# Design review: a minibinder against the TipAS antibiotic-recognition domain

The target was a TipAS antibiotic-recognition domain-containing protein from Bacillota.

Target sequence: MDFKAFDTRKIDEYRKQAKEQWGQTPAWKEYEEKSKGRTKEDEKQLGNDIMQLFVEFGAMKEMDPASEEVQKQVAKLQQLITDTCYICTNEILFGLGQMYAAGGDFTTNIDAVGGEGTAVFSAEAIKIYCGK

Starting binder: MKKYYNLLKKLFGGSSSERFEKAAEFIDDFLETVMKDSDPDNFYEIMKKVILLLAVLVEIAKEQ

All structures and changes in binding described here were computed, and none was checked by measurement.

## 1. A to V at position 55

In helix 3 of the starting binder, A55 rested against target Y86. With valine swapped in, the design was predicted to end up a weaker binder, and the edit was dropped.

V55 reached target A27 and I92 as well as Y86. Among other shifts, however, the backbone of binder I51 lost its hydrogen bond to target Y86, suggesting that the branched side chain nudged the helix out of place.

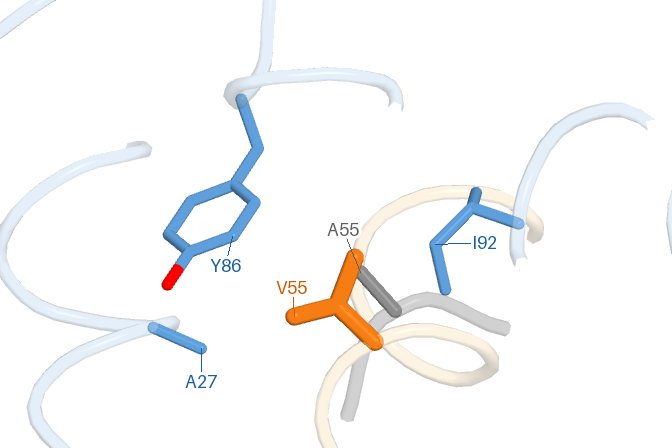
A to V at position 55, with the old side chain gray, the new one orange, and target A27, Y86 and I92 blue. Here and below, any dashes link polar atoms that lie close in one sampled model; a bond that most other predictions lack is treated as absent in the text.

## 2. D to E at position 37

Binder D37, in helix 2, had no stable contact with the target. The variant's predicted affinity was maintained, and the running best stood.

The longer E37 came near target D7, another acid, and found no favorable partner.

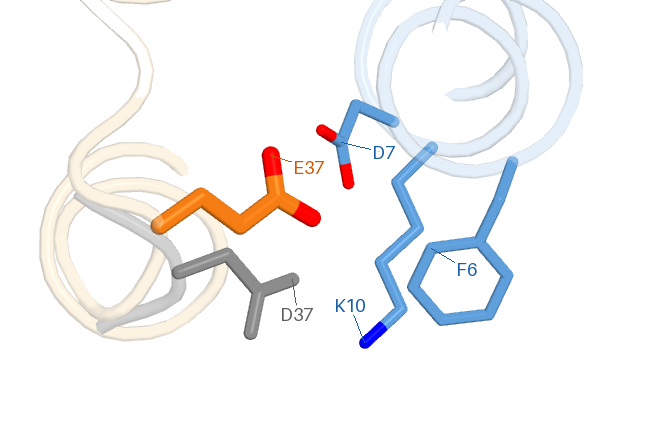
D to E at position 37, with target F6, D7 and K10.

## 3. V to E at position 34

Binder V34, in helix 2, touched target I11. Glutamate here had no clear effect on computed binding and was not kept.

E34 lay against target K10, I11 and Y14 and formed a salt bridge with K10. The cost of partly removing the charge from water may have offset that pairing.

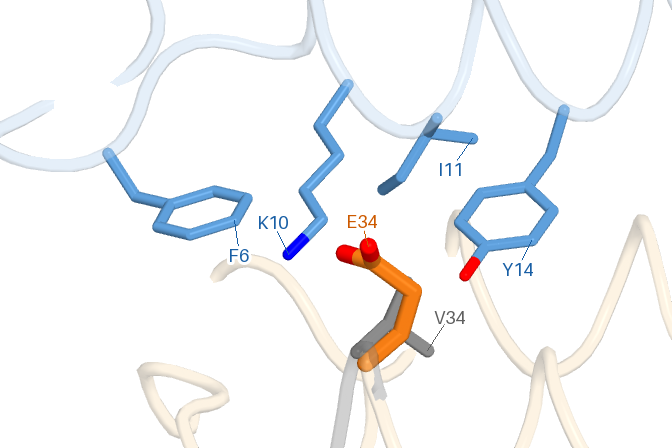
V to E at position 34, with target F6, K10, I11 and Y14.

## 4. F to K at position 12

Binder F12, in helix 1, covered target E91 and G95. The predicted call on lysine was reduced binding, so F12 stayed.

K12 held no lasting contact, even with the acidic target E91. A ring lying over the surface that a glycine leaves open seemed to be worth more than an opposite charge.

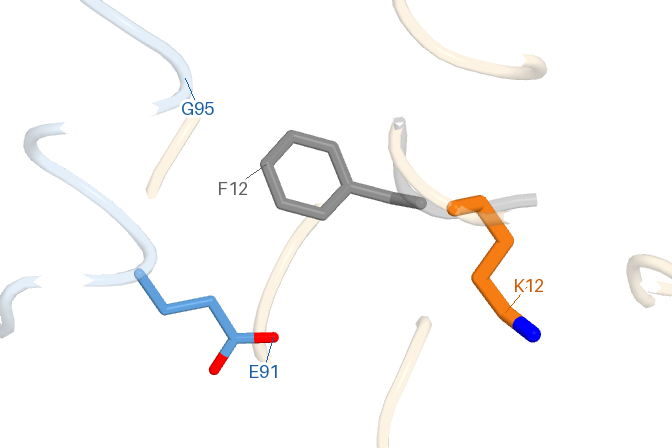
F to K at position 12, with target E91 and G95.

## 5. D to I at position 29

Binder D29, in helix 2, touched target Y14 and hydrogen-bonded to it. Swapping in isoleucine gave a weaker binder in the prediction, and the edit was set aside.

I29 still touched target Y14, but the hydrogen bond was gone, as was the one from binder T33. The tyrosine's hydroxyl probably needed polar partners.

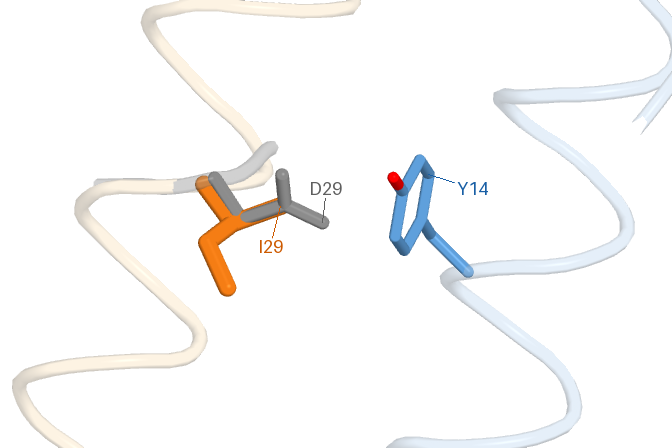
D to I at position 29, with target Y14.

## 6. L to S at position 11

Binder L11, in helix 1, sat against target F94 and Q98. The variant's predicted affinity decreased, and leucine was retained.

S11 only grazed target Q98 and no longer reached F94. The small polar side chain likely left a nonpolar patch uncovered.

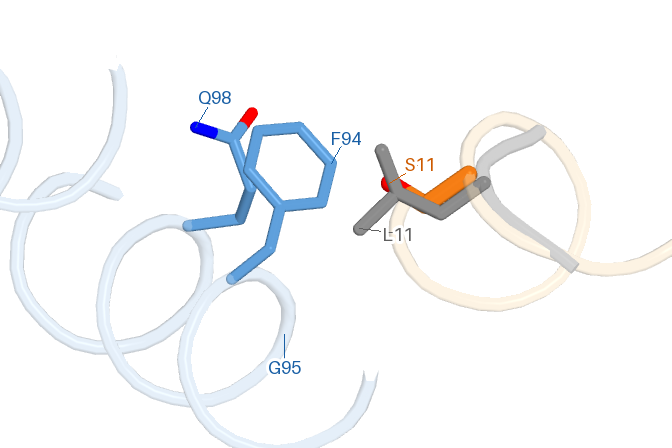
L to S at position 11, with target F94, G95 and Q98.

## 7. D to N at position 41

Binder D41, in a loop, made only glancing contact with target K4. The edit was neutral for modelled binding and was not adopted.

N41 had no persistent partner, so the original charge apparently contributed little.

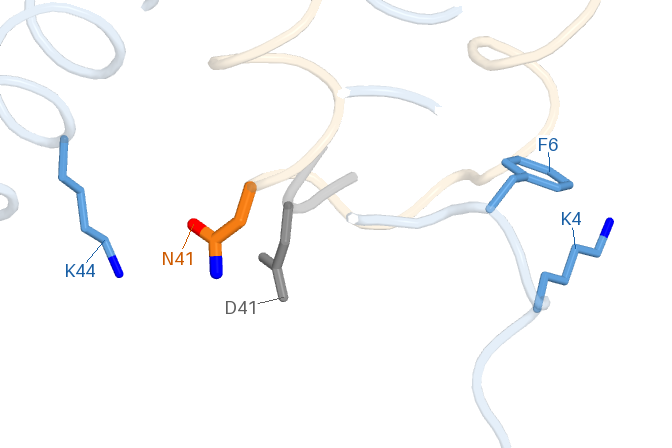
D to N at position 41, with target K4, F6 and K44.

## 8. L to E at position 8

Binder L8, in helix 1, leaned on target M99. For glutamate, the prediction was sharply reduced binding, and the running best was unchanged.

E8 made no stable contact, and its helix neighbors loosened too: binder Y4, L11 and F12 lost target F106, Q98 and G95, respectively. A charge in this hydrophobic face probably disturbed the seating of the whole helix.

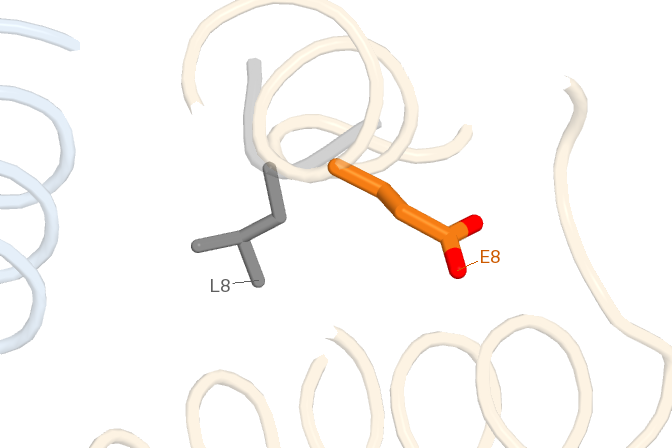
L to E at position 8, with the old binder laid onto the new pose and no target residue close enough to draw.

## 9. V to Y at position 34

Binder V34 still lay beside target I11. With tyrosine in its place, the variant was expected to bind much like the running best, and valine remained.

Y34 touched target I11 and Y14 and hydrogen-bonded to the backbone of target K10 and I11. The contacts did not explain why this brought no gain.

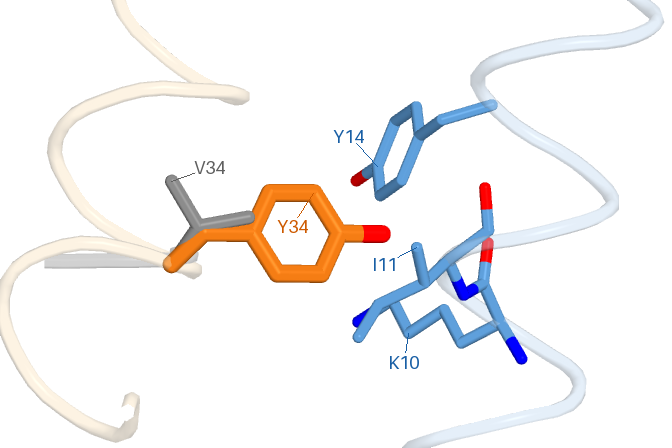
V to Y at position 34, with target K10, I11 and Y14.

## 10. K to I at position 48

Binder K48, in helix 3, formed a salt bridge with target E43 and touched target L46. The variant's predicted affinity increased, and it became the running best.

I48 gave up the salt bridge but fitted against target Y31, E43 and L46. Nearby, binder Y44 gained target K44, and binder M47 traded target I110 for M51. A nonpolar side chain probably suited the tyrosine and leucine well enough to outweigh the lost ion pair.

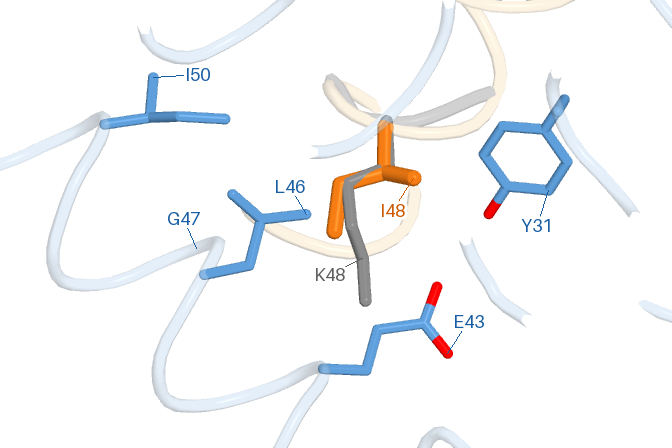
K to I at position 48, with target Y31, E43, L46, G47 and I50.

## 11. K to F at position 49

In the running best, binder K49 in helix 3 touched target I11 and R15 and formed a salt bridge with target E43. Phenylalanine was computed to be favorable for binding and was carried forward alongside I48.

F49 nestled among target Y14, R15, A18 and W28. Binder E45 also gained salt bridges with target R9 and R15, although it came near the like-charged E43. The gain may have come from filling an aromatic-lined hollow, removing a positive charge beside target R15, the new ion pairs, or a mixture of these.

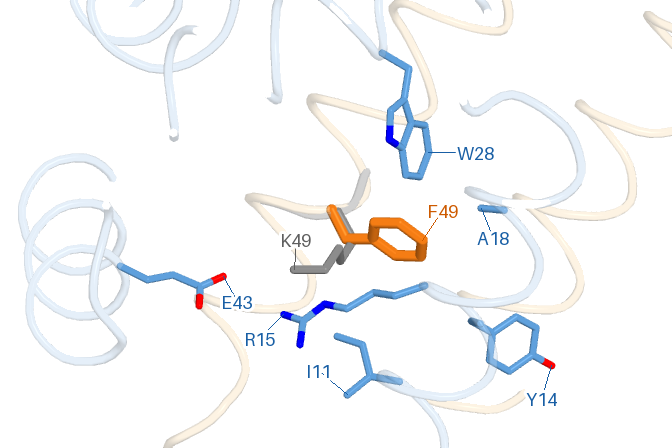
K to F at position 49, with target I11, Y14, R15, A18, W28 and E43.

## 12. M to F at position 35

Binder M35, in helix 2, lay against target D105 and F106. The predicted call was essentially no change in binding, so methionine stayed.

F35 touched the same residues. Binder L31 gained contact with target F106, while binder D37 lost a salt bridge it had by then formed with target K10. Either large nonpolar side chain appeared adequate.

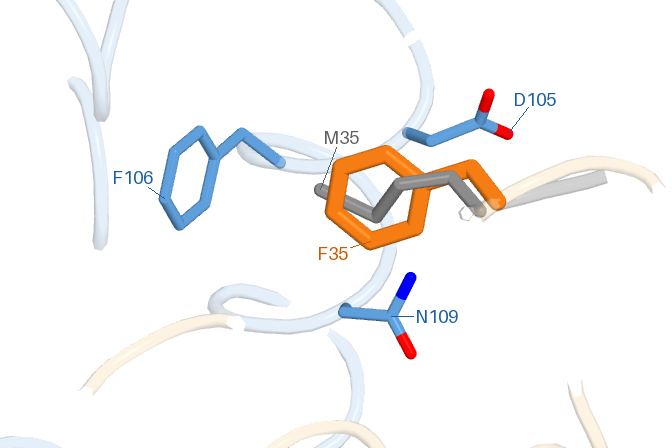
M to F at position 35, with target D105, F106 and N109.

## 13. V to E at position 34, with I48 and F49 present

In the running best, binder V34 now touched target Y14 rather than I11. Swapping in glutamate left predicted binding about where it was, and the edit was not kept.

E34 met target K10 and I11, this time without a salt bridge, and binder M47 lost target F106. Together with variants 3 and 9, this suggested a tolerant position.

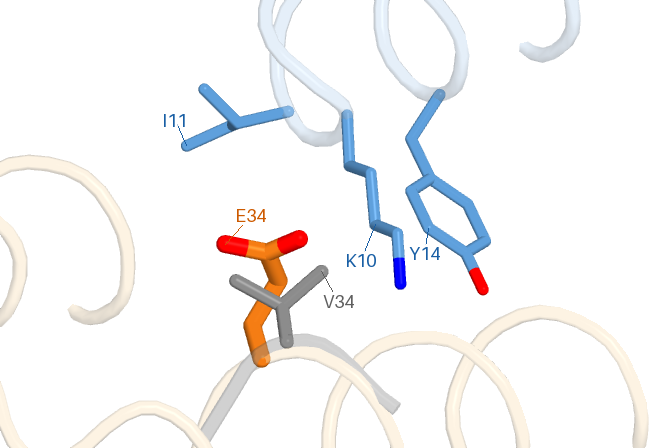
V to E at position 34, with target K10, I11 and Y14.

## 14. Y to L at position 44

Binder Y44, in helix 3, lay along target E43, K44 and G47. The variant's computed affinity decreased, and tyrosine was retained.

L44 kept target G47 and reached M51 but let go of E43 and K44. The broad ring probably covered this stretch of target helix better than leucine could.

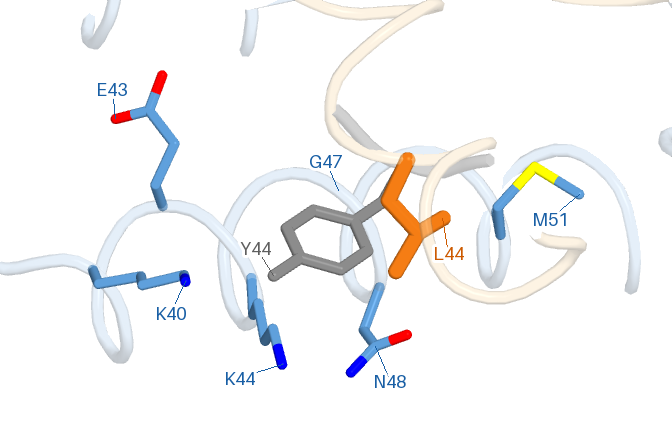
Y to L at position 44, with target K40, E43, K44, G47, N48 and M51.

## 15. L to I at position 31

Binder L31, in helix 2, only brushed target M99 and F106. Isoleucine had no appreciable effect on predicted binding and was not carried forward.

I31 made firmer contact with target F106, and binder K3 moved its hydrogen bond from the backbone of target G103 to that of A102. These adjustments were apparently too small to matter.

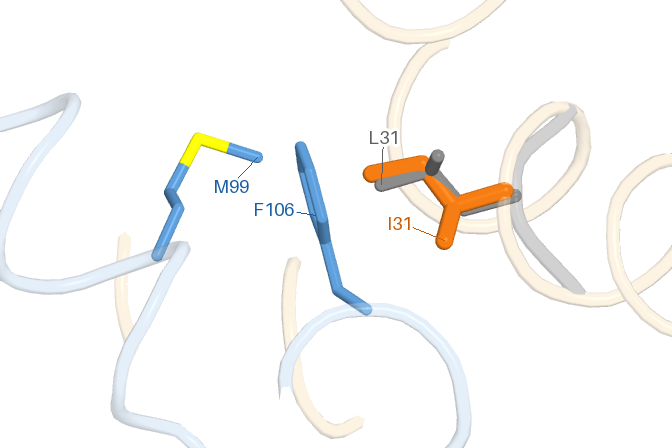
L to I at position 31, with target M99 and F106.

## 16. I to L at position 51

Binder I51, in helix 3, sat among target I81, C85, Y86 and L96, with its backbone hydrogen-bonded to Y86. The prediction for leucine was much the same binding, and isoleucine stayed.

L51 kept the hydrogen bond and those neighbors except C85, while binder M47 lost target F54 and Y100. The pocket seemed to accept either isomer.

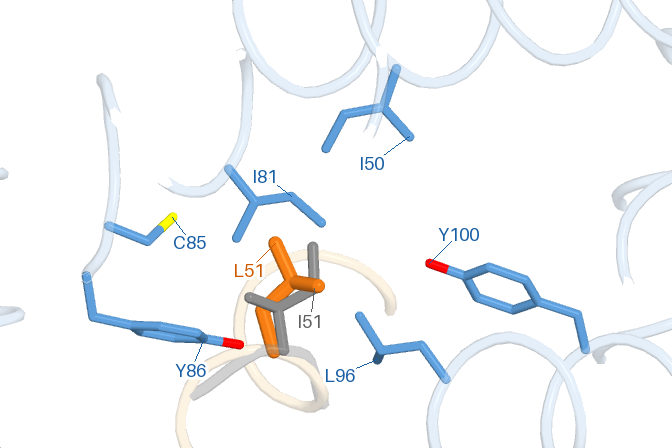
I to L at position 51, with target I50, I81, C85, Y86, L96 and Y100.

## The final design

The best design overall carried K to I at position 48 and K to F at position 49. It was predicted to bind far better than the starting binder, and its interface was modelled with confidence.

Final binder: MKKYYNLLKKLFGGSSSERFEKAAEFIDDFLETVMKDSDPDNFYEIMIFVILLLAVLVEIAKEQ

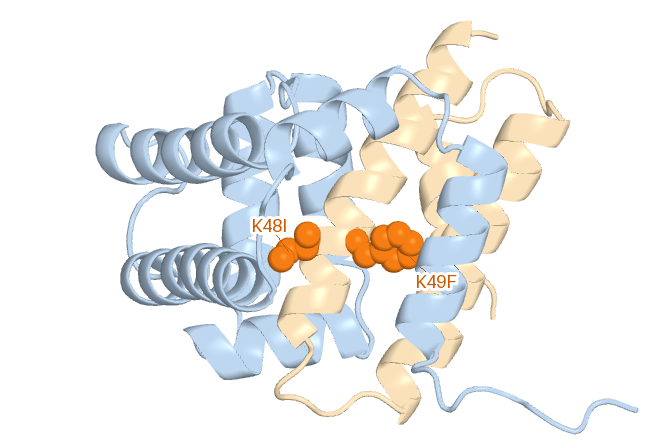
The whole final complex, with the target pale blue, the binder pale orange, and the edited side chains I48 and F49 as orange spheres.

## What this target wants from a binder

The predictions favored nonpolar side chains along binder helix 3: an aliphatic residue at 48 against target Y31 and L46, and an aromatic one at 49 beside target Y14 and W28. Each outperformed a lysine that had been paired with target E43. They also favored tyrosine over leucine at 44 and the small alanine over valine at 55, while accepting isoleucine or leucine at 51.

On helix 1, predicted binding depended on hydrophobic residues at 8, 11 and 12, facing the target surface from E91 to M99. On helix 2, it favored a hydrogen-bonding side chain at 29 for target Y14. Binder positions 31, 34, 35, 37 and 41 tolerated the edits tried but gained nothing, even where a salt bridge or hydrogen bonds were added.

The predictions argued against extra bulk at 55, removing the ring at 44, and depriving target Y14 of its polar partners. They also disfavored polar or charged residues on the hydrophobic face of helix 1, above all glutamate at position 8.